User: The target is a fungal thioredoxin (Fungi incertae sedis): MVQSVTSLSALQELISSGKPVAIDFYAVWCGPCKAISPKFEQWAAKYTGVTFIKVDVDQAAEIAGAMQITAMPTFMFFKDGKKVETVVGADPSKVEAAIAQIA

The starting nanobody, numbered sequentially, is: QVQLVESGGGLVQPGGSLRLSCAASGIDFRRSAVGWYRQAPGKQRELVARSVSEDNPYYADSVKGRFTISRDNDKSTVYLQMNSLKPEDTAVYYCNIVELDPRGEYYKPSWGQGTQVTVSS

A model of the two together, with the target as the first chain:
């Protein structure tokens, strides 16, 4: 299940919680974001050892600023509290490869 | 250089109307997602309305049915018609434009300086 996060402190707690984290940064008006969102939900069901998060950049400006989000969609992947990879754009092959890398 | 100039804010009584305008230059307006955000004191900036294409704009739930976004691509101008204004609509309203890059991704937004809307009796 993809978890919505709006607080930077909550996000940071999840990143340091011990499980790898995959984050989908999106906006509700972003067509490519909406197109890939169902696949991200499917991957959350498939990779159960990974924490899946979604962040609406318009509802969580503090997070978007701290993570320096300048394009959408943007995906970030964390393992052991460290960022492993960033994928810019709605490329399902690259996103799933990054998920598998941290899983 | 991208320039965004907002106008049309002001003081209005509850139930009143205002029309905001934002004139843009230095950007490919036709291929841009254009919109309006607002920020009330002590709150985070929130999306009010967004026009990605001319035929299906997005509105925040709090303004649906009262606010209408429109755009004039020939004048590179985005508008926000605000009707049935309420005290909770009081905020600085910002024009925002995000240019679609050649890969079809949206990137770094450009912001105006803001125009104050105050709704009070």
């Amino acid at each position: 299940m993809v978890q919505s996060v709006t607080s930077l402190s909550a996000l940071q707690e999840l990143i340091s919680s011990g499980k790898p984290v995959a984050i989908d940064f999106y906006a509700v008006w972003c067509g490519p974001c909406k197109a890939i969102s169902p696949k991200f939900e499917q991957w959350a069901a498939k990779y159960t050892g990974v924490t899946f998060i979604k962040v609406d950049v318009d509802q969580a400006a503090e997070i978007a600023g701290a993570m320096q989000i300048t394009a959408m969609p943007t995906f970030m992947f964390f393992k052991d509290g460290k960022k492993v990879e960033t994928v810019v754009g709605a490329d399902p092959s690259k996103v799933e490869a990054a998920i598998a890398q941290i899983a | 250089q991208v320039q965004l100039v907002e106008s049309g804010g002001g003081l209005v009584q509850p139930g009143g109307s205002l029309r905001l305008s934002c004139a843009a230059s230095g950007i490919d307006f036709r291929r841009s997602a254009v919109g309006w955000y607002r920020q009330a004191p002590g709150k985070q900036r929130e999306l009010v309305a967004r026009s990605v294409s001319e035929d299906n704009p997005y509105y925040a739930d709090s303004v649906k049915g009262r606010f209408t976004i429109s755009r004039d691509n020939d004048k590179s101008t985005v508008y926000l018609q605000m009707n049935s204004l309420k005290p909770e609509d009081t905020a600085v309203y910002y024009c925002n434009i995000v240019e679609l890059d050649p890969r079809g991704e949206y990137y770094k937004p450009s912001w105006g300086q803001g125009t104050q809307v105050t709704v009070s009796s």

Model: All the structures and binding outcomes here come from computation, not from measurement.

User: What does phenylalanine in place of the binder's Arg50, in CDR2, do?

Model: It is predicted to be harmful. Arg50 lies against the target's Trp29, and with phenylalanine no reliable pose emerges. Arginine's flexible, charged side chain may suit that indole better than a rigid ring.

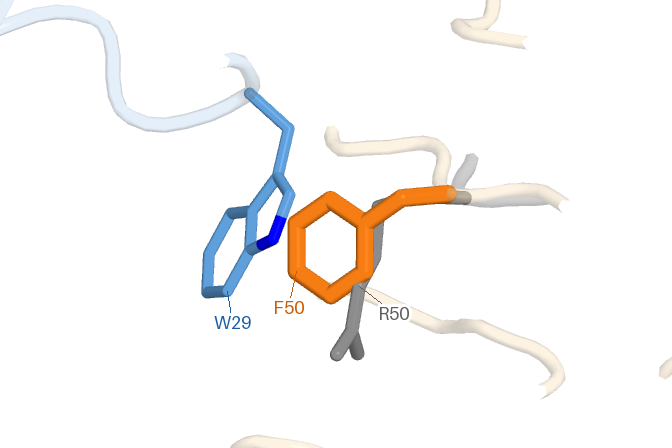
Phenylalanine in place of Arg50 (new side chain orange, old gray), overlaid on the earlier pose by target Trp29 (blue). Here and below, any dashes link polar atoms that lie close in one sampled model; some don't hold up in repeat predictions, and the text doesn't count them.

User: And tyrosine in place of Arg50?

Model: This too is a poorer predicted binder, with uncertain docking. A hydroxyl on the ring does not make up for arginine's contact with target Trp29, so the starting design remains the reference.

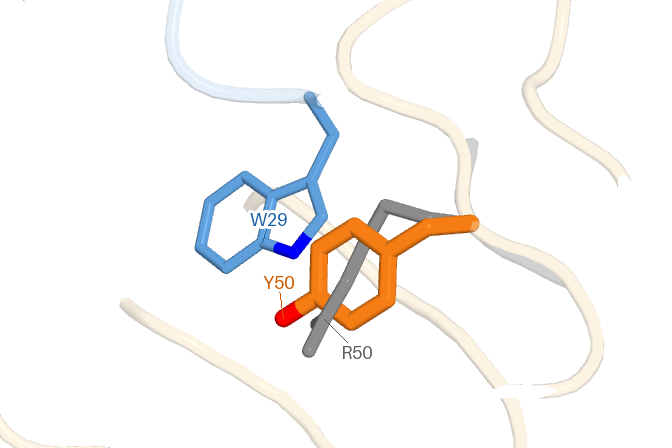
Tyrosine in place of Arg50, overlaid on the earlier pose by target Trp29.

User: What about tyrosine in place of Val98, in CDR3?

Model: The swap is predicted to be helpful and enters the reference. Valine only grazes target Trp29, whereas tyrosine rests against both Trp29 and Met72, probably filling space between them. Binder Pro109 also gains contact with target Thr70, though binder Tyr106 loses target Cys30.

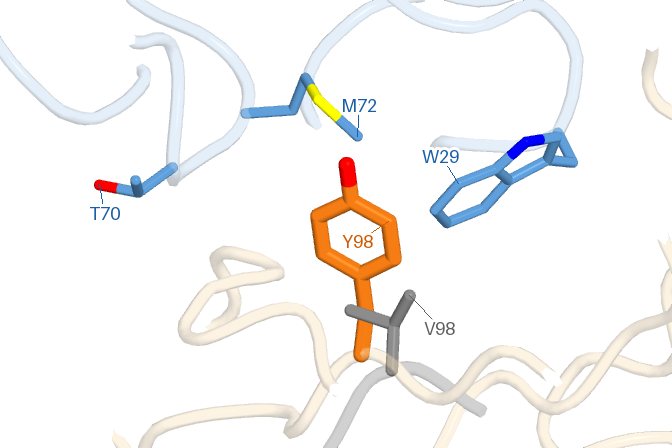
Tyrosine in place of Val98, with target Trp29, Thr70 and Met72.

User: Tryptophan in place of Tyr107, further along that loop?

Model: That gives a poorer predicted binder. Tyr107 sits on target Ala71, but tryptophan settles on Trp29, Cys30 and Pro32 in a shifted pose, taking over binder Tyr106's backbone hydrogen bond to Met72. New contacts, including a salt bridge from binder Arg50 to target Asp58, apparently fail to compensate.

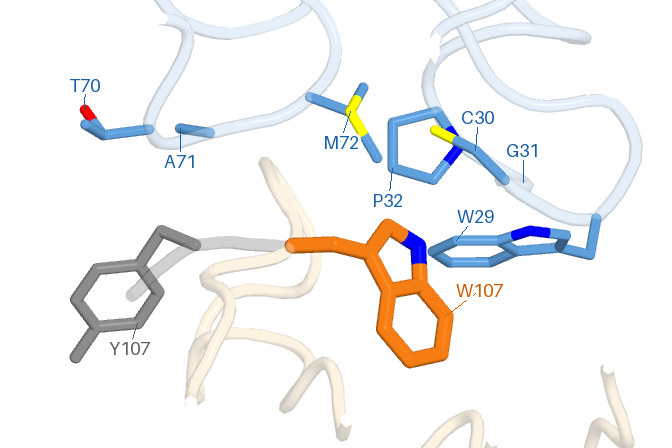
Tryptophan in place of Tyr107, with target Trp29, Cys30, Gly31, Pro32, Thr70, Ala71 and Met72.

User: How does leucine in place of Tyr98 fare?

Model: It is predicted to be very harmful. Tyrosine spans target Trp29 and Met72, while leucine yields no dependable pose, suggesting that being hydrophobic is not enough here.

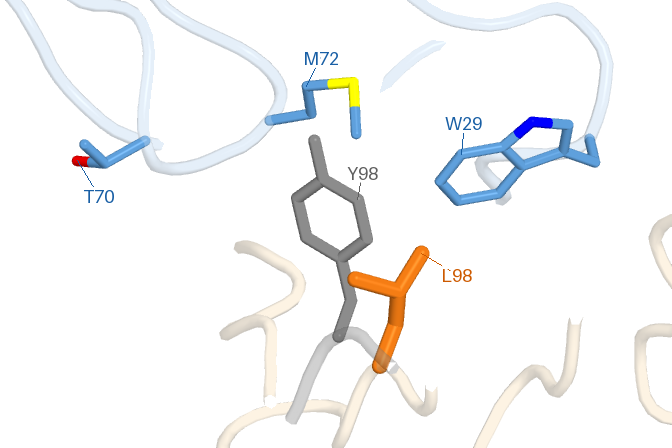
Leucine in place of Tyr98, with target Trp29, Thr70 and Met72.

User: Glutamine in place of Tyr98?

Model: The result is a much poorer predicted binder, again without a trustworthy pose. A flexible amide probably cannot replace the broad ring against target Trp29 and Met72.

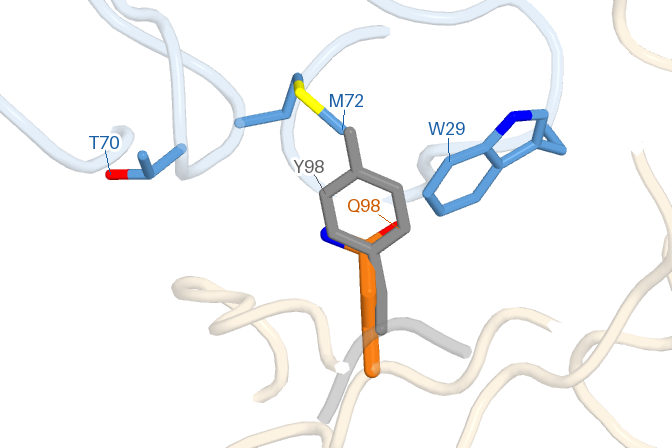
Glutamine in place of Tyr98, with target Trp29, Thr70 and Met72.

User: Next is alanine in place of Glu105, in CDR3.

Model: This is a better predicted binder and becomes the reference. Glutamate contacts target Gly89 and hydrogen-bonds to its backbone; alanine just brushes Met72, Pro73, Val88 and Gly89. Binder Tyr106 regains target Cys30. Removing a charge from this largely nonpolar patch may be worth more than the lost bond.

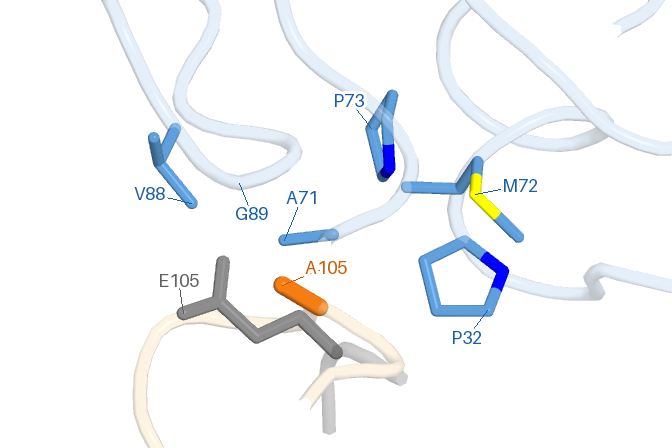
Alanine in place of Glu105, with target Pro32, Ala71, Met72, Pro73, Val88 and Gly89.

User: What does tyrosine in place of Arg50 do on this reference?

Model: Here it is predicted to be very harmful. Arginine's contact with target Trp29 again gives way to uncertain docking, despite the changes in CDR3.

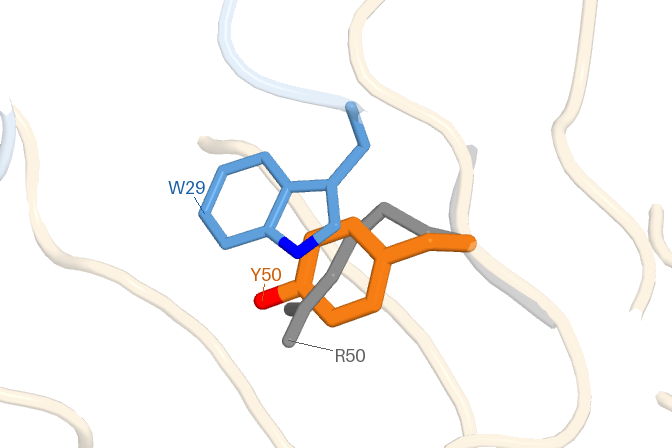
Tyrosine in place of Arg50, overlaid on the reference pose by target Trp29.

User: How about glutamate in place of Tyr58, histidine in place of Tyr98 and isoleucine in place of Pro109 together?

Model: The combination is a poorer predicted binder. In CDR2, position 58 trades target Val28 for a faint touch on Gln59. His98 keeps Trp29 and Met72, and Ile109 spreads over target Ile69, Thr70 and Ala71, bonding to Thr70's backbone. But the pose moves, and binder Tyr106 leaves Trp29, Cys30 and Pro32. No single swap can be blamed.

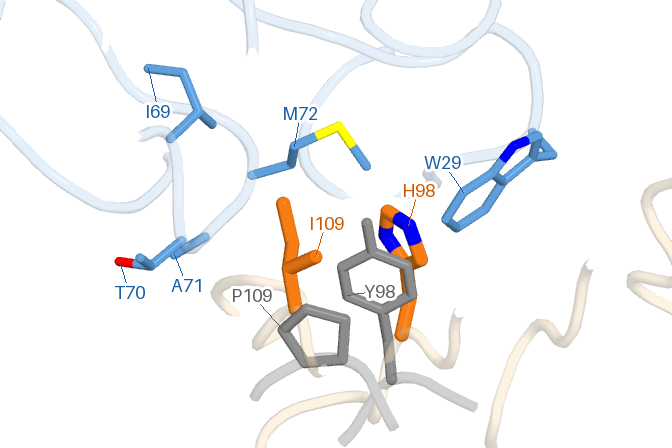
Isoleucine in place of Pro109 and histidine in place of Tyr98, with target Trp29, Ile69, Thr70, Ala71 and Met72.

User: Phenylalanine alone in place of Tyr58?

Model: It is predicted to be harmless, with about the same outcome, and the reference keeps tyrosine. Either ring leans on target Val28, so the hydroxyl seems dispensable.

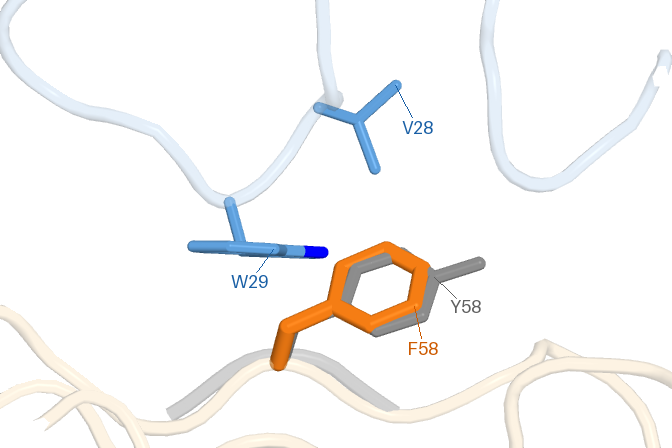
Phenylalanine in place of Tyr58, with target Val28 and Trp29.

User: What happens with alanine in place of Tyr98?

Model: The design becomes a far poorer predicted binder. Alanine makes no lasting contact, presumably being too short to reach target Trp29 and Met72 as tyrosine does.

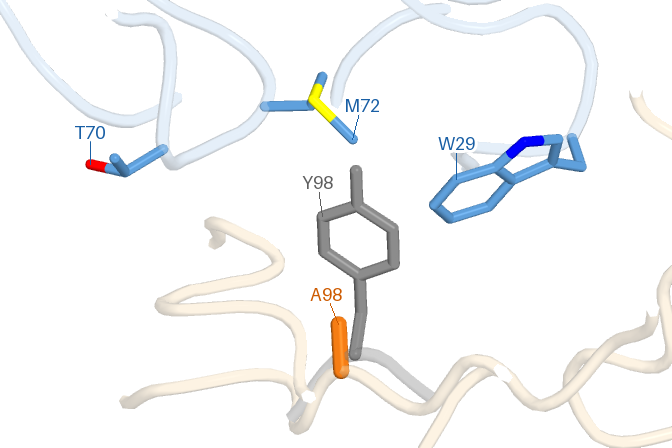
Alanine in place of Tyr98, with target Trp29, Thr70 and Met72.

User: And leucine in place of Ala33, in CDR1?

Model: This swap is predicted to be very harmful. Alanine nestles against target Trp29, and leucine leaves the pose unresolved. There may be little room beyond a methyl group.

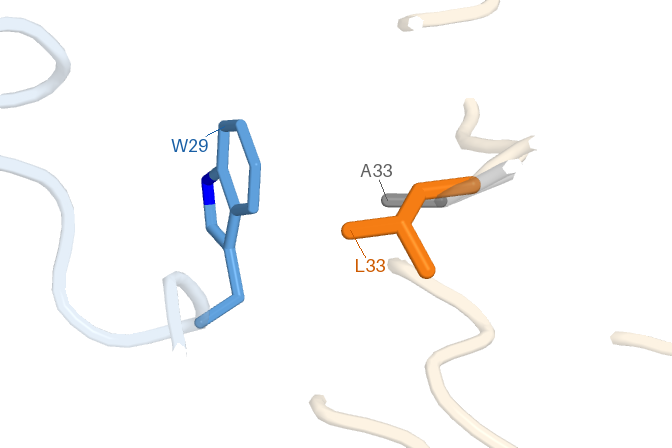
Leucine in place of Ala33, with target Trp29.

User: This round has arginine in place of Tyr98, valine in place of Arg103 and tyrosine in place of Lys108.

Model: They make a much poorer predicted binder. In the reference, Tyr98 contacts target Trp29 and Met72, Arg103 lies on Val88, and Lys108 bonds to Thr70 through the backbone. The variant has no convincing pose. Losing the ring at 98 could explain it, but the effects cannot be separated.

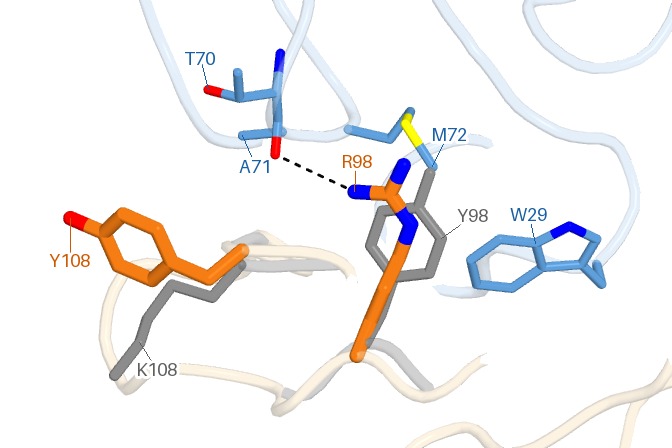
Arginine in place of Tyr98 and tyrosine in place of Lys108, with target Trp29, Thr70, Ala71 and Met72.

User: What about histidine in place of Tyr107?

Model: Histidine is predicted to be helpful and joins the reference. Both rings rest on target Ala71, so the contacts do not explain the gain.

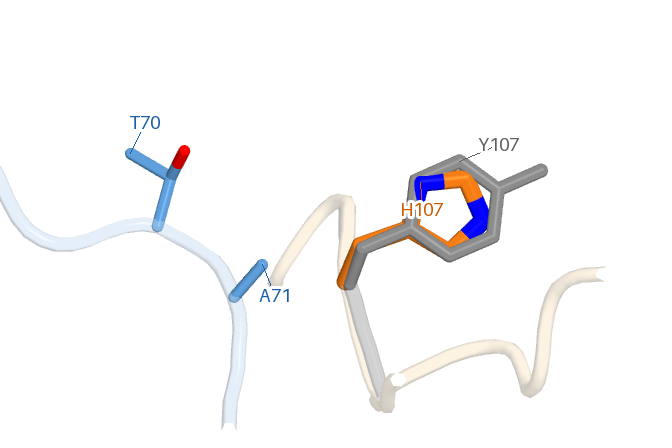
Histidine in place of Tyr107, with target Thr70 and Ala71.

User: Now isoleucine in place of Asp55, lysine in place of Arg103 and aspartate in place of Tyr106?

Model: Together they are predicted to be very harmful. Asp55, in CDR2, skims target Trp29 and Lys34, Arg103 contacts Val88, and Tyr106 covers Trp29, Cys30 and Pro32 while bonding to Met72's backbone. No replacement holds a contact, and the binder shifts. Losing Tyr106 is a plausible cause, though this round does not isolate it.

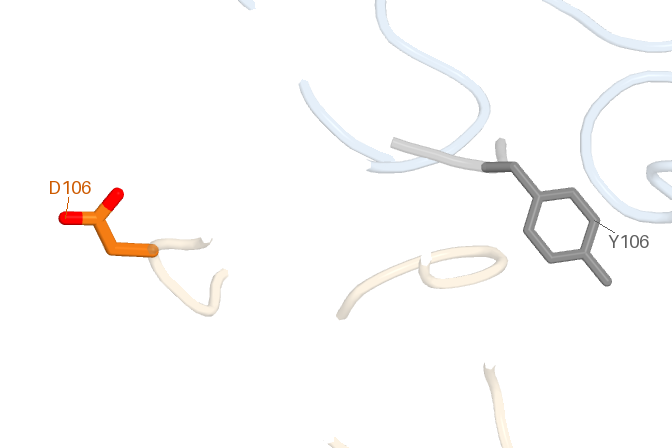
Aspartate in place of Tyr106, with the old binder overlaid on the new pose and no target residue near enough to draw.

User: Glutamate in place of Lys108?

Model: That is a poorer predicted binder. The backbone hydrogen bond to target Thr70 survives the charge reversal, so the contacts leave the decline unexplained.

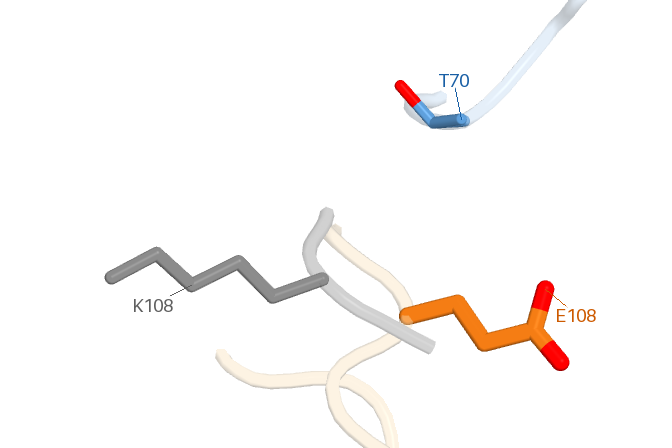
Glutamate in place of Lys108, with target Thr70.

User: And glycine in place of Tyr106?

Model: It is predicted to be very harmful. The packing on target Trp29, Cys30 and Pro32 and the backbone bond to Met72 vanish, leaving a slight touch on Thr70. The pose shifts, with binder Arg103 and His107 losing Val88 and Ala71. The ring seems to anchor the loop.

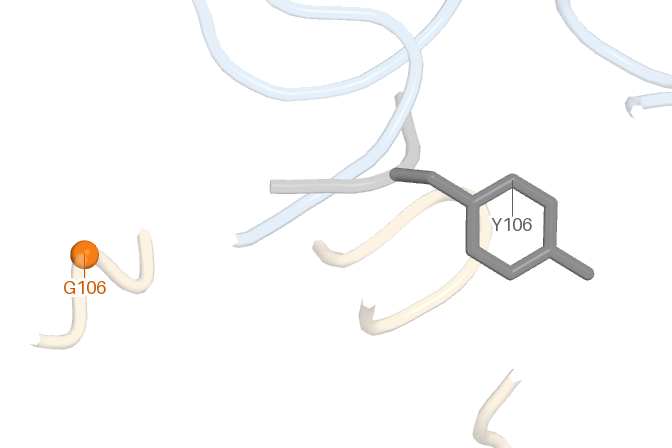
Glycine in place of Tyr106, with the old binder overlaid on the new pose and no target residue near enough to draw.

User: How do serine in place of Asp101, glutamate in place of Lys108 and lysine in place of Pro109 fare together?

Model: They give a better predicted binder, and all enter the reference. Position 101 has no stable contact either way. Glu108 keeps the backbone bond to target Thr70 and now also lies against it, while Lys109 gives up proline's contact there. Binder Gly104 gains a backbone hydrogen bond to target Ala90, as Arg103 leaves Val88. Glu108 alone was predicted to be harmful, so its companions appear to matter, perhaps by reshaping the loop.

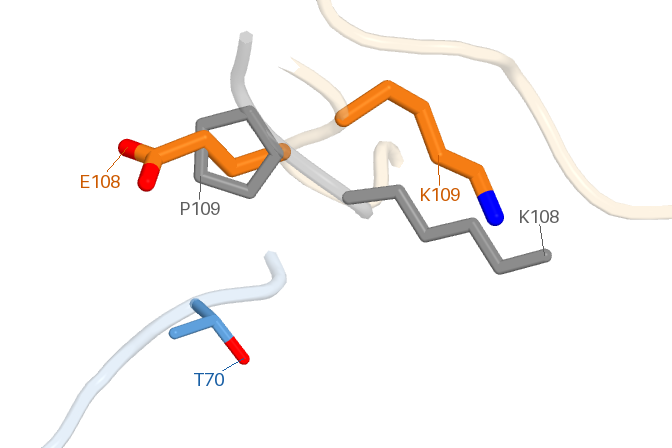
Glutamate in place of Lys108 and lysine in place of Pro109, with target Thr70.

User: Tyrosine in place of Ala33?

Model: It yields a far poorer predicted binder. Alanine's contact with target Trp29 is gone and tyrosine forms no consistent one, which, as with leucine, suggests crowding.

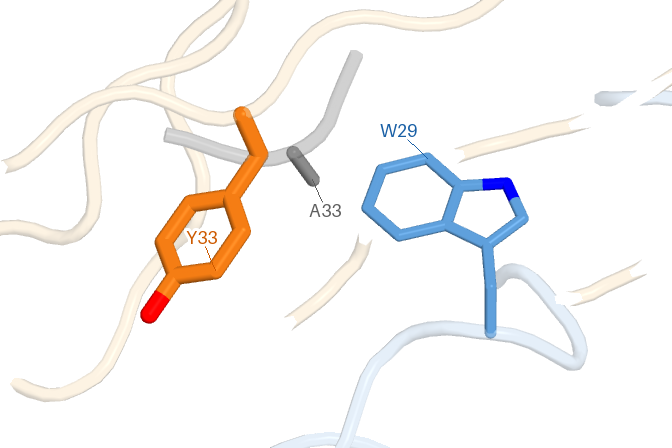
Tyrosine in place of Ala33, with target Trp29.

User: Which design comes out best?

Model: The one carrying Tyr98, Ser101, Ala105, His107, Glu108 and Lys109. It is a far better predicted binder than the start, with a confidently modelled interface: QVQLVESGGGLVQPGGSLRLSCAASGIDFRRSAVGWYRQAPGKQRELVARSVSEDNPYYADSVKGRFTISRDNDKSTVYLQMNSLKPEDTAVYYCNIYELSPRGAYHEKSWGQGTQVTVSS

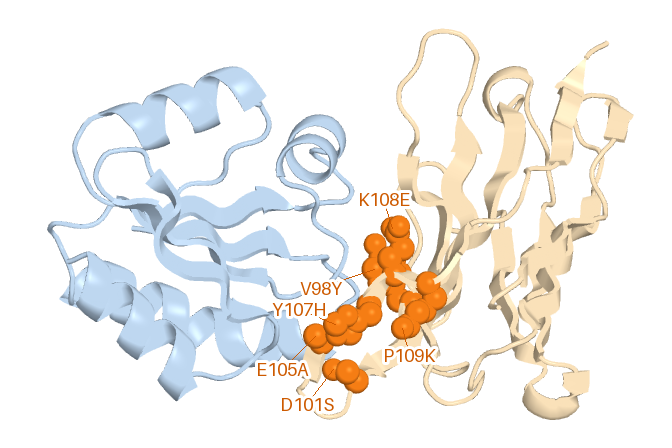
The final complex, with the target pale blue, the binder pale orange and side chains changed from the start as orange spheres.

User: What does this target want from a binder?

Model: The predictions favor surrounding the target's Trp29 with a small residue at binder position 33, arginine at 50, valine at 52, and tyrosines at 98 and 106. Tyr98 also reaches target Met72, while Tyr106 covers Cys30 and Pro32, with binder Leu100 on Pro32 too.

CDR3 adds backbone hydrogen bonds from positions 104, 106 and 108 to target Ala90, Met72 and Thr70. Alanine is favored over glutamate at 105, and histidine at 107, against target Ala71. Tyrosine or phenylalanine at binder position 58 suits target Val28. Framework Tyr37 and Leu47 meet target Asp58, the tyrosine with a hydrogen bond, though neither is varied here.

The predictions disfavor bulk at 33, aromatic rings at 50, nonaromatic residues at 98, losing the ring at 106, tryptophan at 107, and glutamate at 108 without its companion swaps.